# Reshaping a nanobody's interface with a CheY-like protein

The target, a CheY-like chemotaxis protein from Leeuwenhoekiella: MPETPTTLSVLAVDDNKLNLILLSQLLKLLGLSSDLAYSGAEAIEKAKFNDYQVIFMDIHMPEIDGFMATQEIRKYNQDVLIFALSADTTKPAIQKGLKSGMNAYLSKPITKDRLVAVLKEYLGDAIISLSA

The starting nanobody: QVQLQESGGGLVQAGGSLRLSCTTSGLTSGLIIVSWFRQAPGEEREFVGAIYVFEGITDYADSVKGRFTISRDNAKNTFYLQMNSLKTEDTAVYYCAATRTATDFRPEDYDYWGQGTQVTVSS

Modelled complex:
């Protein structure tokens, strides 16, 4: 497992500005800041040139979707935690997300409680306690 | 390093019920899937069912679907296999296993294994 730092390097990816603003504000409530990407292509580029510990990756984006973006990032980074964001919570969609290299699959709309839950599950209680 | 310990096995009459536990310890954060497998004498390990740890969804082998249920306790360190309507063909050693990567439920794809617990279903 990666080290649990006092600050967390986060990328939030969504082609819908409102979804991204909401997620960014939820992260700020937890004491976390994030970089933003508005497309799969931008997400791949930012992840290539920055050492993010967590990526929140929207699935349904035009041209390069979250599955494709994840597969590209996994070609050179097996350690970053990638959490899917999707309104589609069917079993096949979740399985596809995880097989593409995602670590967890979150439903939209994202809530504070679900955000805390995933961060605790993958980074432990210490990151959330220290950030709060 | 993750340690898995099964418990709850034993002798039960056909038609009865039994609940197995898999207690996890060590560096347990980041587990993606916890699964149950079983192995009868002279046979290969057989997939029984899986739970996706964070998502909570489950998947089951056809032979147990509708009779077995996998769940996770509130403390998040124990996974259960509830076995109902047991049949003599359910007799086997039951193993829990866990992985940090997605899998097609093949035994070789699991990183961590318990020691197994015997379930014997008598007619």
């Amino acid at each position: 497992m990666p080290e649990t730092p006092t600050t967390l390097s986060v990328l939030a990816v969504d082609d819908n500005k409102l979804n991204l603003i909401l997620l960014s504000q939820l992260l700020k409530l937890l004491g976390l800041s994030s970089d933003l990407a508005y497309s799969g292509a931008e997400a791949i580029e930012k992840a290539k040139f920055n050492d993010y510990q967590v990526i929140f990756m929207d699935i349904h984006m035009p041209e390069i979707d979250g599955f494709m973006a994840t597969q590209e990032i996994r070609k050179y980074n097996q350690d970053v935690l990638i959490f899917a964001l999707s309104a589609d919570t069917t079993k096949p969609a979740i399985q596809k997300g995880l097989k593409s290299g995602m670590n967890a699959y979150l439903s939209k709309p994202i809530t504070k409680d679900r955000l805390v839950a995933v961060l605790k599950e993958y980074l432990g209680d210490a990151i959330i306690s220290l950030s709060a | 390093q993750v340690q898995l310990q099964e418990s709850g096995g034993g002798l039960v009459q056909a038609g009865g019920s039994l609940r197995l536990s898999c207690t996890t310890s060590g560096l347990t954060s980041g587990l993606i899937i916890v699964s149950w497998f079983r192995q009868a004498p002279g046979e290969e390990r057989e997939f029984v069912g899986a739970i996706y740890v964070f998502e909570g969804i489950t998947d089951y082998a056809d032979s147990v679907k509708g009779r077995f249920t996998i769940s996770r306790d509130n403390a998040k360190n124990t996974f259960y296999l509830q076995m109902n309507s047991l049949k003599t063909e359910d007799t086997a050693v039951y193993y829990c296993a866990a992985t940090r990567t997605a899998t097609d439920f093949r035994p070789e794809d699991y990183d961590y294994w318990g020691q197994g617990t015997q379930v014997t279903v008598s007619s």

Numbering is sequential along each chain, not by an antibody scheme. All structures and binding effects here are computed; nothing has been measured.

The site spans two target helices and a strand between them. The binder's CDR2 crosses all three, with F54 among target A104, L106, R114, A117, V118, E121 and Y122. CDR3 meets target L98 and K99, while CDR1 and framework R72 reach target E121. Each round modifies the parent, the best design so far.

## CDR2 and the neighboring CDR1

Following S29->F/I57->M, the complex shows improved predicted binding, and this variant becomes the parent. Binder S29 only grazes target E121 and Y122, whereas phenylalanine rests on G124. Methionine keeps isoleucine's contacts with target K91 and I94, and binder I32 gains target L98. Either substitution could account for the gain.

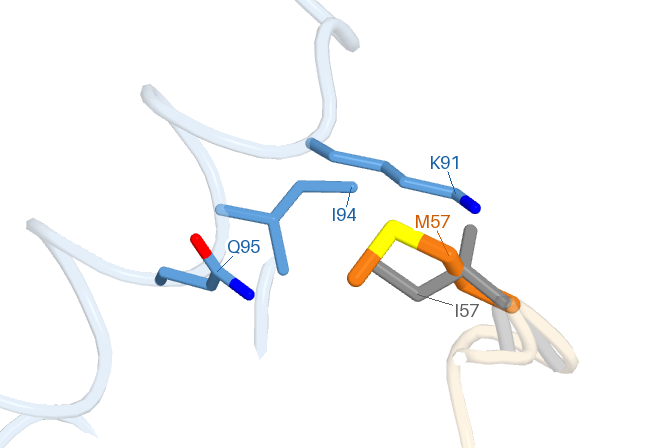
I57->M beside target K91, I94 and Q95, with the old side chain gray, the new one orange and target residues blue. Only one of the repeated predictions is pictured each time, with dashes for its possible hydrogen bonds; the discussion ignores those that don't recur across predictions.

The model says Y52->N/M57->N greatly weakens the interface. In the parent, Y52 hydrogen-bonds to target Q95 and lies against Q95 and L98, while M57 covers target K91 and I94. The variant cannot be placed reliably, but two short, polar asparagines probably leave this helix poorly covered.

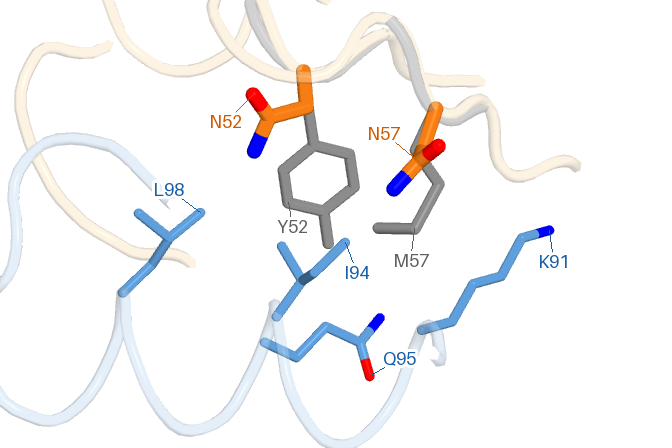
Y52->N/M57->N laid onto the parent's pose, with target K91, I94, Q95 and L98.

With L31->V/M57->D installed, the nanobody is expected to be a far inferior binder. Valine, like leucine, hardly reaches target Y122. Aspartate nearly loses target K91 and I94, and binder F29 leaves target G124. Despite the nearby lysine, position 57 seems to need nonpolar bulk more than negative charge.

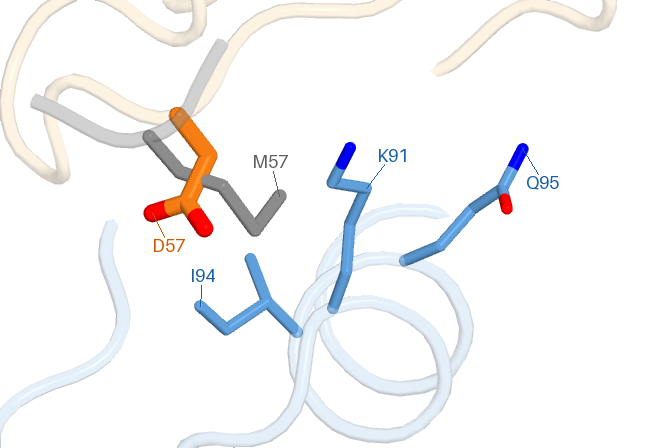
M57->D beside target K91, I94 and Q95.

The predicted effect of L31->M/F54->N on target engagement is a large reduction. Binder position 31 stays marginal. N54 keeps target A104 and forms hydrogen bonds with R114 and Y122, but gives up the ring's wider packing, and binder D59 loses its bond to target Q95. New hydrogen bonds apparently cannot replace the buried hydrophobic surface.

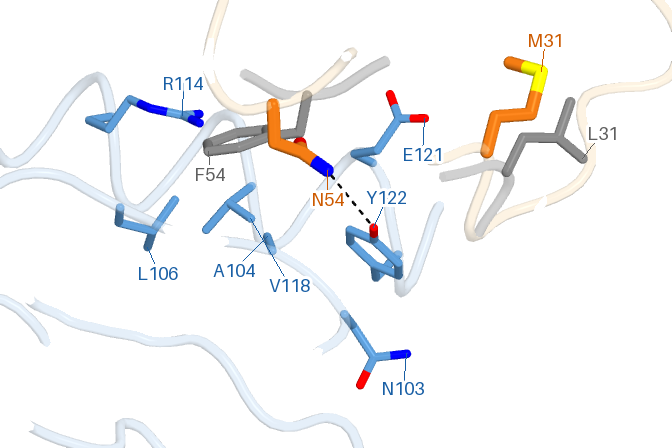
L31->M/F54->N with target A104, L106, R114, V118, E121 and Y122.

Introduced into the parent, Y52->N/F54->Y produces a large loss in computed binding. No dependable structure emerges. Removing the ring that covers target Q95 and L98 may be enough to explain this, so the cost of the extra hydroxyl at binder position 54 is unknown.

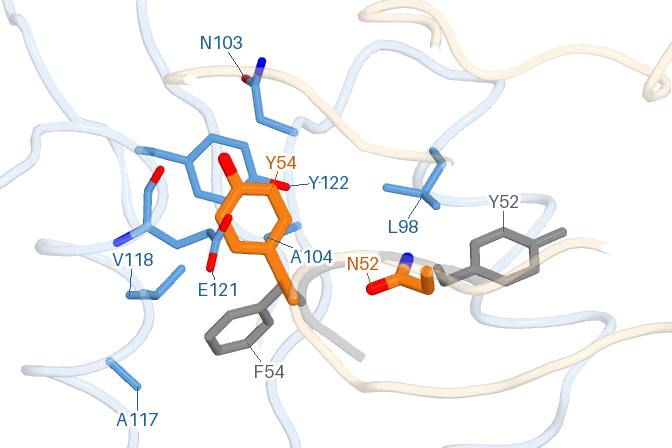
Y52->N/F54->Y laid onto the parent's pose, with target L98, A104, V118 and Y122.

## CDR3 and the loops around it

Predicted affinity following F29->L/A102->I turns out lower. Leucine retains target G124 and adds L123, while isoleucine meets target L98 and K99 just as alanine does. The contacts do not explain the decline.

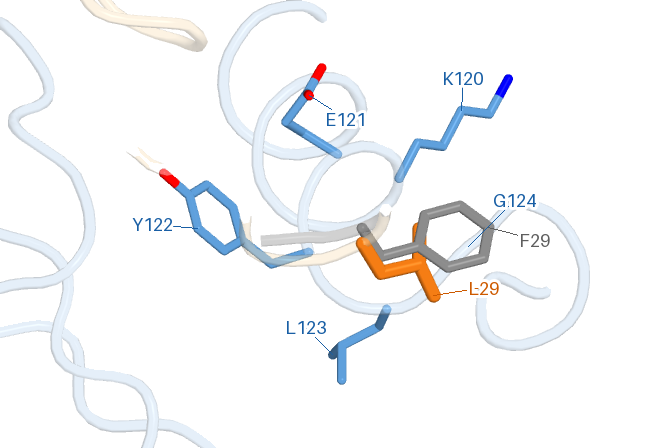
F29->L beside target Y122, L123 and G124.

Following F54->A/T103->Y, the modelled complex shows severely impaired binding, and its geometry is uncertain. Binder T103 only brushes target K99, whereas F54 has broad contacts that include target L106 and V118. A methyl group cannot fill the ring's space, making F54->A the likelier cause.

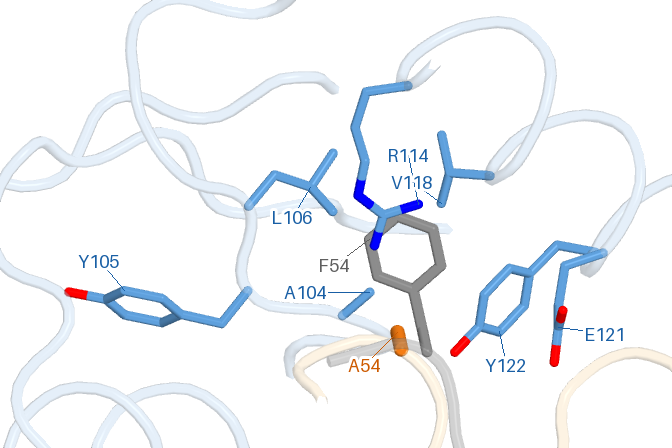
F54->A among target A104, L106, R114, V118 and E121.

The model says R100->K/A102->Y strengthens the interface, and both substitutions pass into the parent. Neither side chain at binder position 100 holds a lasting target contact. Tyrosine keeps alanine's contacts with target L98 and K99 and extends to Q95, so wider coverage of this helix plausibly supplies the gain.

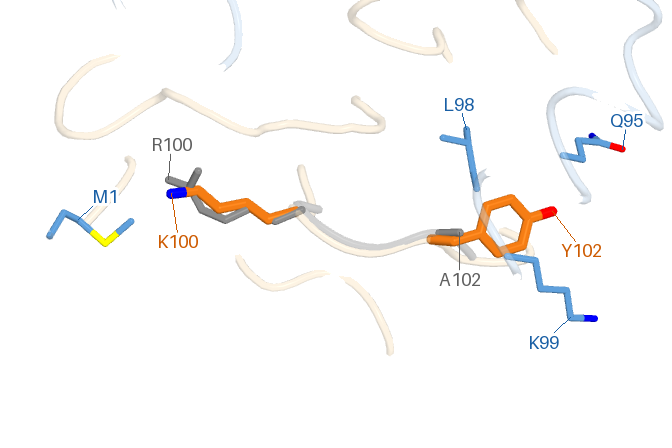
R100->K/A102->Y with target Q95, L98 and K99.

With Y52->R/V53->H installed, the nanobody is predicted to bind much less well. Histidine packs against and hydrogen-bonds to target E121, which valine scarcely reaches, and binder F54 adds target Y122. Arginine, however, keeps only target L98, surrendering tyrosine's bond and packing with Q95. That loss may outweigh the additions.

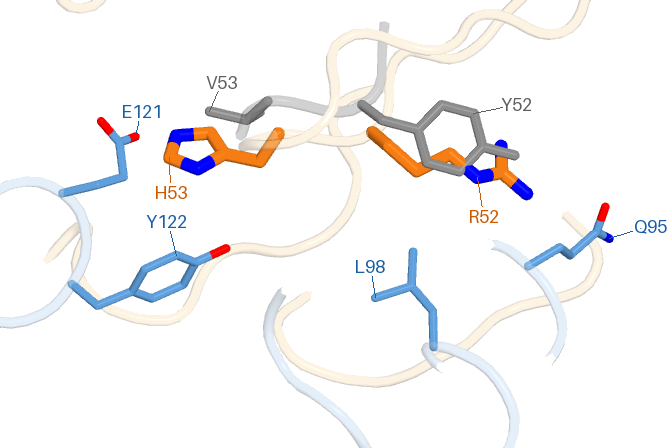
Y52->R/V53->H with target Q95, L98, E121 and Y122.

## CDR1 and the polar contacts of CDR2

The computed effect of L31->F/T103->S is improved engagement, making this the new parent. Binder position 31 goes from skimming target Y122 to forming a backbone hydrogen bond with it, while position 103 has no stable contact before or after. Phenylalanine may help by settling the loop's conformation.

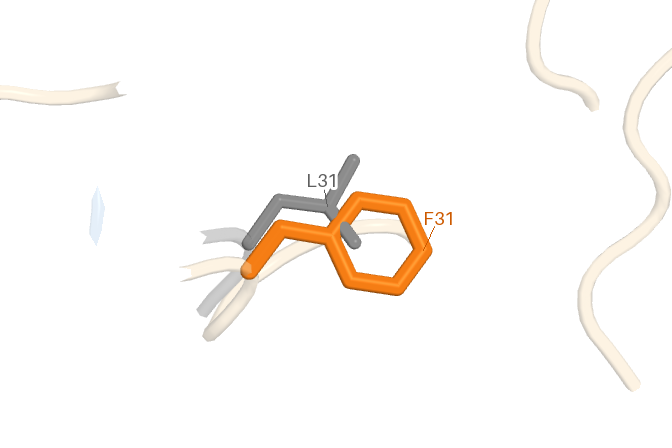
L31->F, with no target residue close enough to be drawn.

Introduced into this parent, F31->L/I32->L produces a loss in predicted binding. Restoring leucine at binder position 31 removes the backbone bond to target Y122, while L32 keeps isoleucine's contacts with target L98 and N103. This supports a role for F31, although the altered branching next door could also matter.

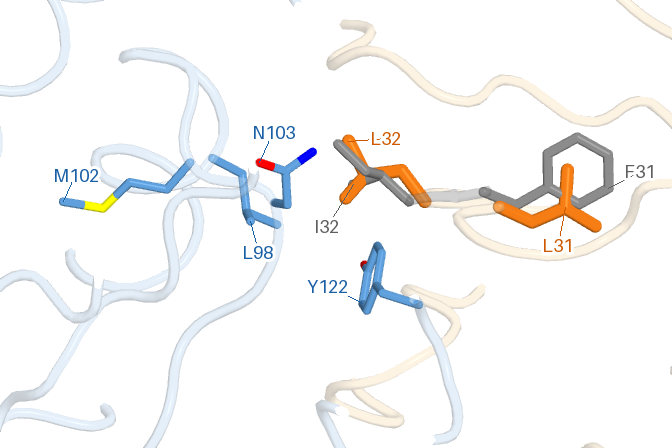
F31->L/I32->L with target L98, M102, N103 and Y122.

Modelled affinity following V53->A/D59->E comes out lower. Alanine, like valine, makes little contact with target E121. Glutamate preserves the salt bridge to target K91 and the hydrogen bond to Q95, but loses aspartate's packing against K91. The shorter acid may fit more snugly.

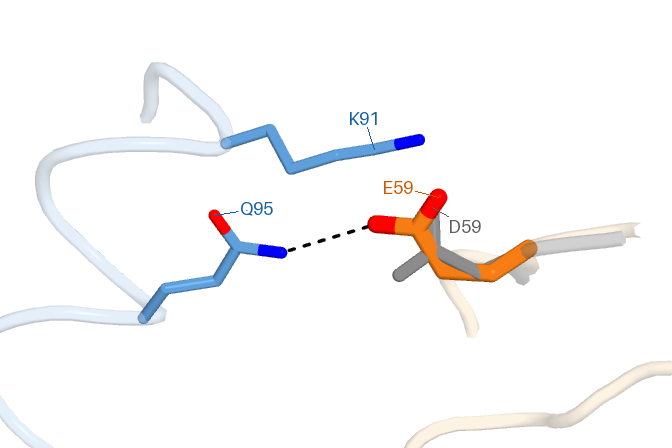
D59->E beside target K91 and Q95.

Following I32->D/F54->H, predicted binding is sharply impaired, with no trustworthy placement of the nanobody. In the parent, I32 lies against target L98 and N103, and binder F54 occupies the patch around target V118. Burying a charge and a more polar ring at these sites is probably costly.

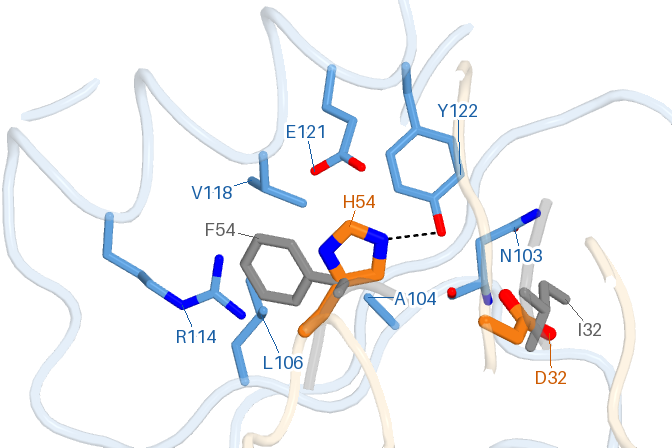
I32->D/F54->H with target N103, A104, L106, V118 and Y122.

The model says F29->R/I32->A weakens the interface. Arginine keeps target G124 but trades Y122 for E121 and L123. Alanine falls short of target L98 and N103, and binder F31 loses its backbone bond. Together the changes seem to loosen CDR1.

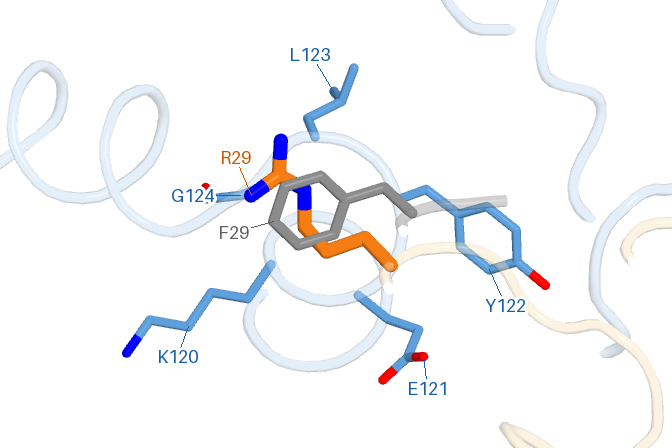
F29->R beside target E121, Y122, L123 and G124.

## The target's strand and the adjoining hydrophobic patch

With F29->M/E55->W installed, the design is expected to be a much poorer binder. Methionine holds target Y122 but not G124. Tryptophan keeps glutamate's contacts with target I94 and Y105, including the bond to the Y105 backbone, and adds L98. Yet binder F31 and D59 lose their hydrogen bonds, and Y52 its packing with target Q95, suggesting that the bulky ring shifts the surrounding interface.

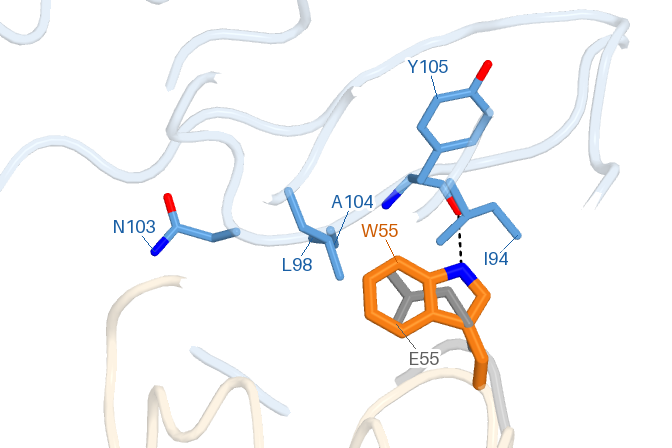
E55->W with target I94, L98, N103, A104 and Y105.

The modelled effect of F31->W/F54->D is greatly reduced engagement. The new contacts cannot be assigned with confidence. Aspartate would put a charge near target L106, V118 and the acidic E121, and tryptophan might disturb the backbone bond to target Y122.

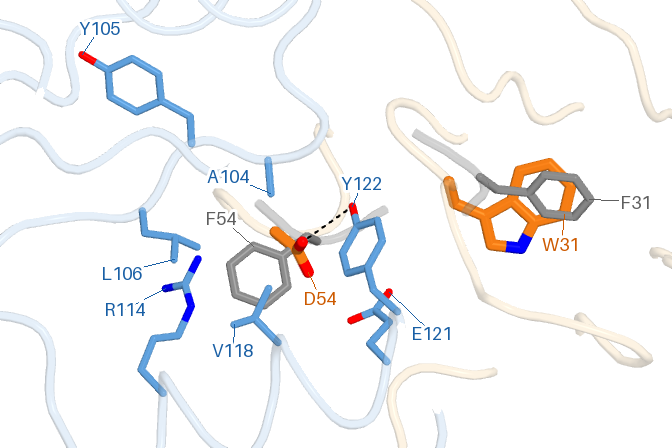
F31->W/F54->D with target L106, R114, V118, E121 and Y122.

Introduced into the parent, F54->L/Y102->A produces a steep loss in predicted binding. Leucine retains target V118 and E121 and makes a backbone hydrogen bond with R114, but abandons A104, L106 and A117. Alanine no longer reaches target Q95, binder Y52 stops packing there, and binder F31 loses its bond. Smaller side chains seem insufficient here even when nonpolar.

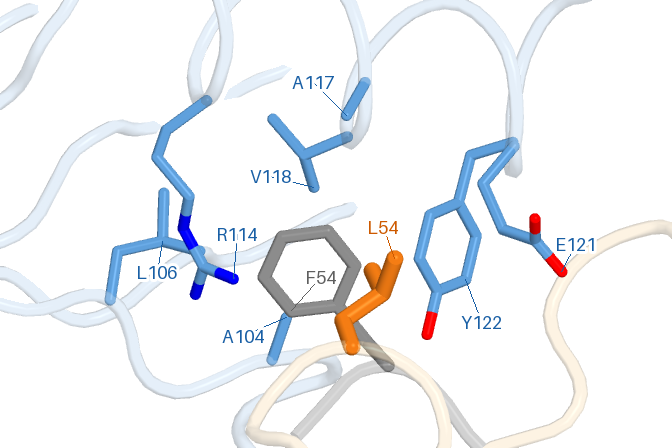
F54->L among target A104, L106, R114, A117, V118 and E121.

## The whole interface

The best design carries S29->F/L31->F/I57->M/R100->K/A102->Y/T103->S. It is predicted to bind far better than the starting nanobody, with a confidently modelled interface.

Its sequence: QVQLQESGGGLVQAGGSLRLSCTTSGLTFGFIIVSWFRQAPGEEREFVGAIYVFEGMTDYADSVKGRFTISRDNAKNTFYLQMNSLKTEDTAVYYCAATKTYSDFRPEDYDYWGQGTQVTVSS

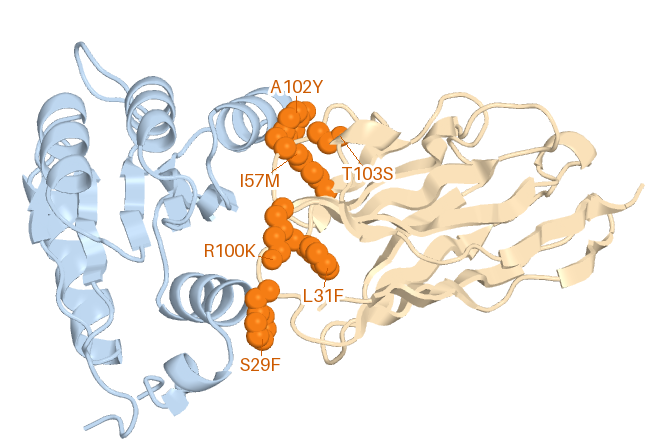
The final complex, with the target pale blue, the binder pale orange and side chains that differ from the start as orange spheres.

Because substitutions come in pairs, preferences at single positions are inferences. The predictions favor phenylalanine at binder position 54, spanning the patch around target L106 and V118, and tyrosines at 52 and 102, covering target Q95 and L98. Around these they favor nonpolar binder residues: F29 and F31 near target Y122, I32 against target L98, and M57 against target K91 and I94.

The favored design also keeps its polar anchors. Binder D59, R72 and D104 form salt bridges with target K91, E121 and K99, respectively, and binder E55 bonds to the backbone of target Y105. The predictions argue against smaller or more polar residues at binder position 54, losing the ring at 52, short polar residues at 32 or 57, and a bulky ring at 55. An added contact appears worthwhile only when the existing ones survive.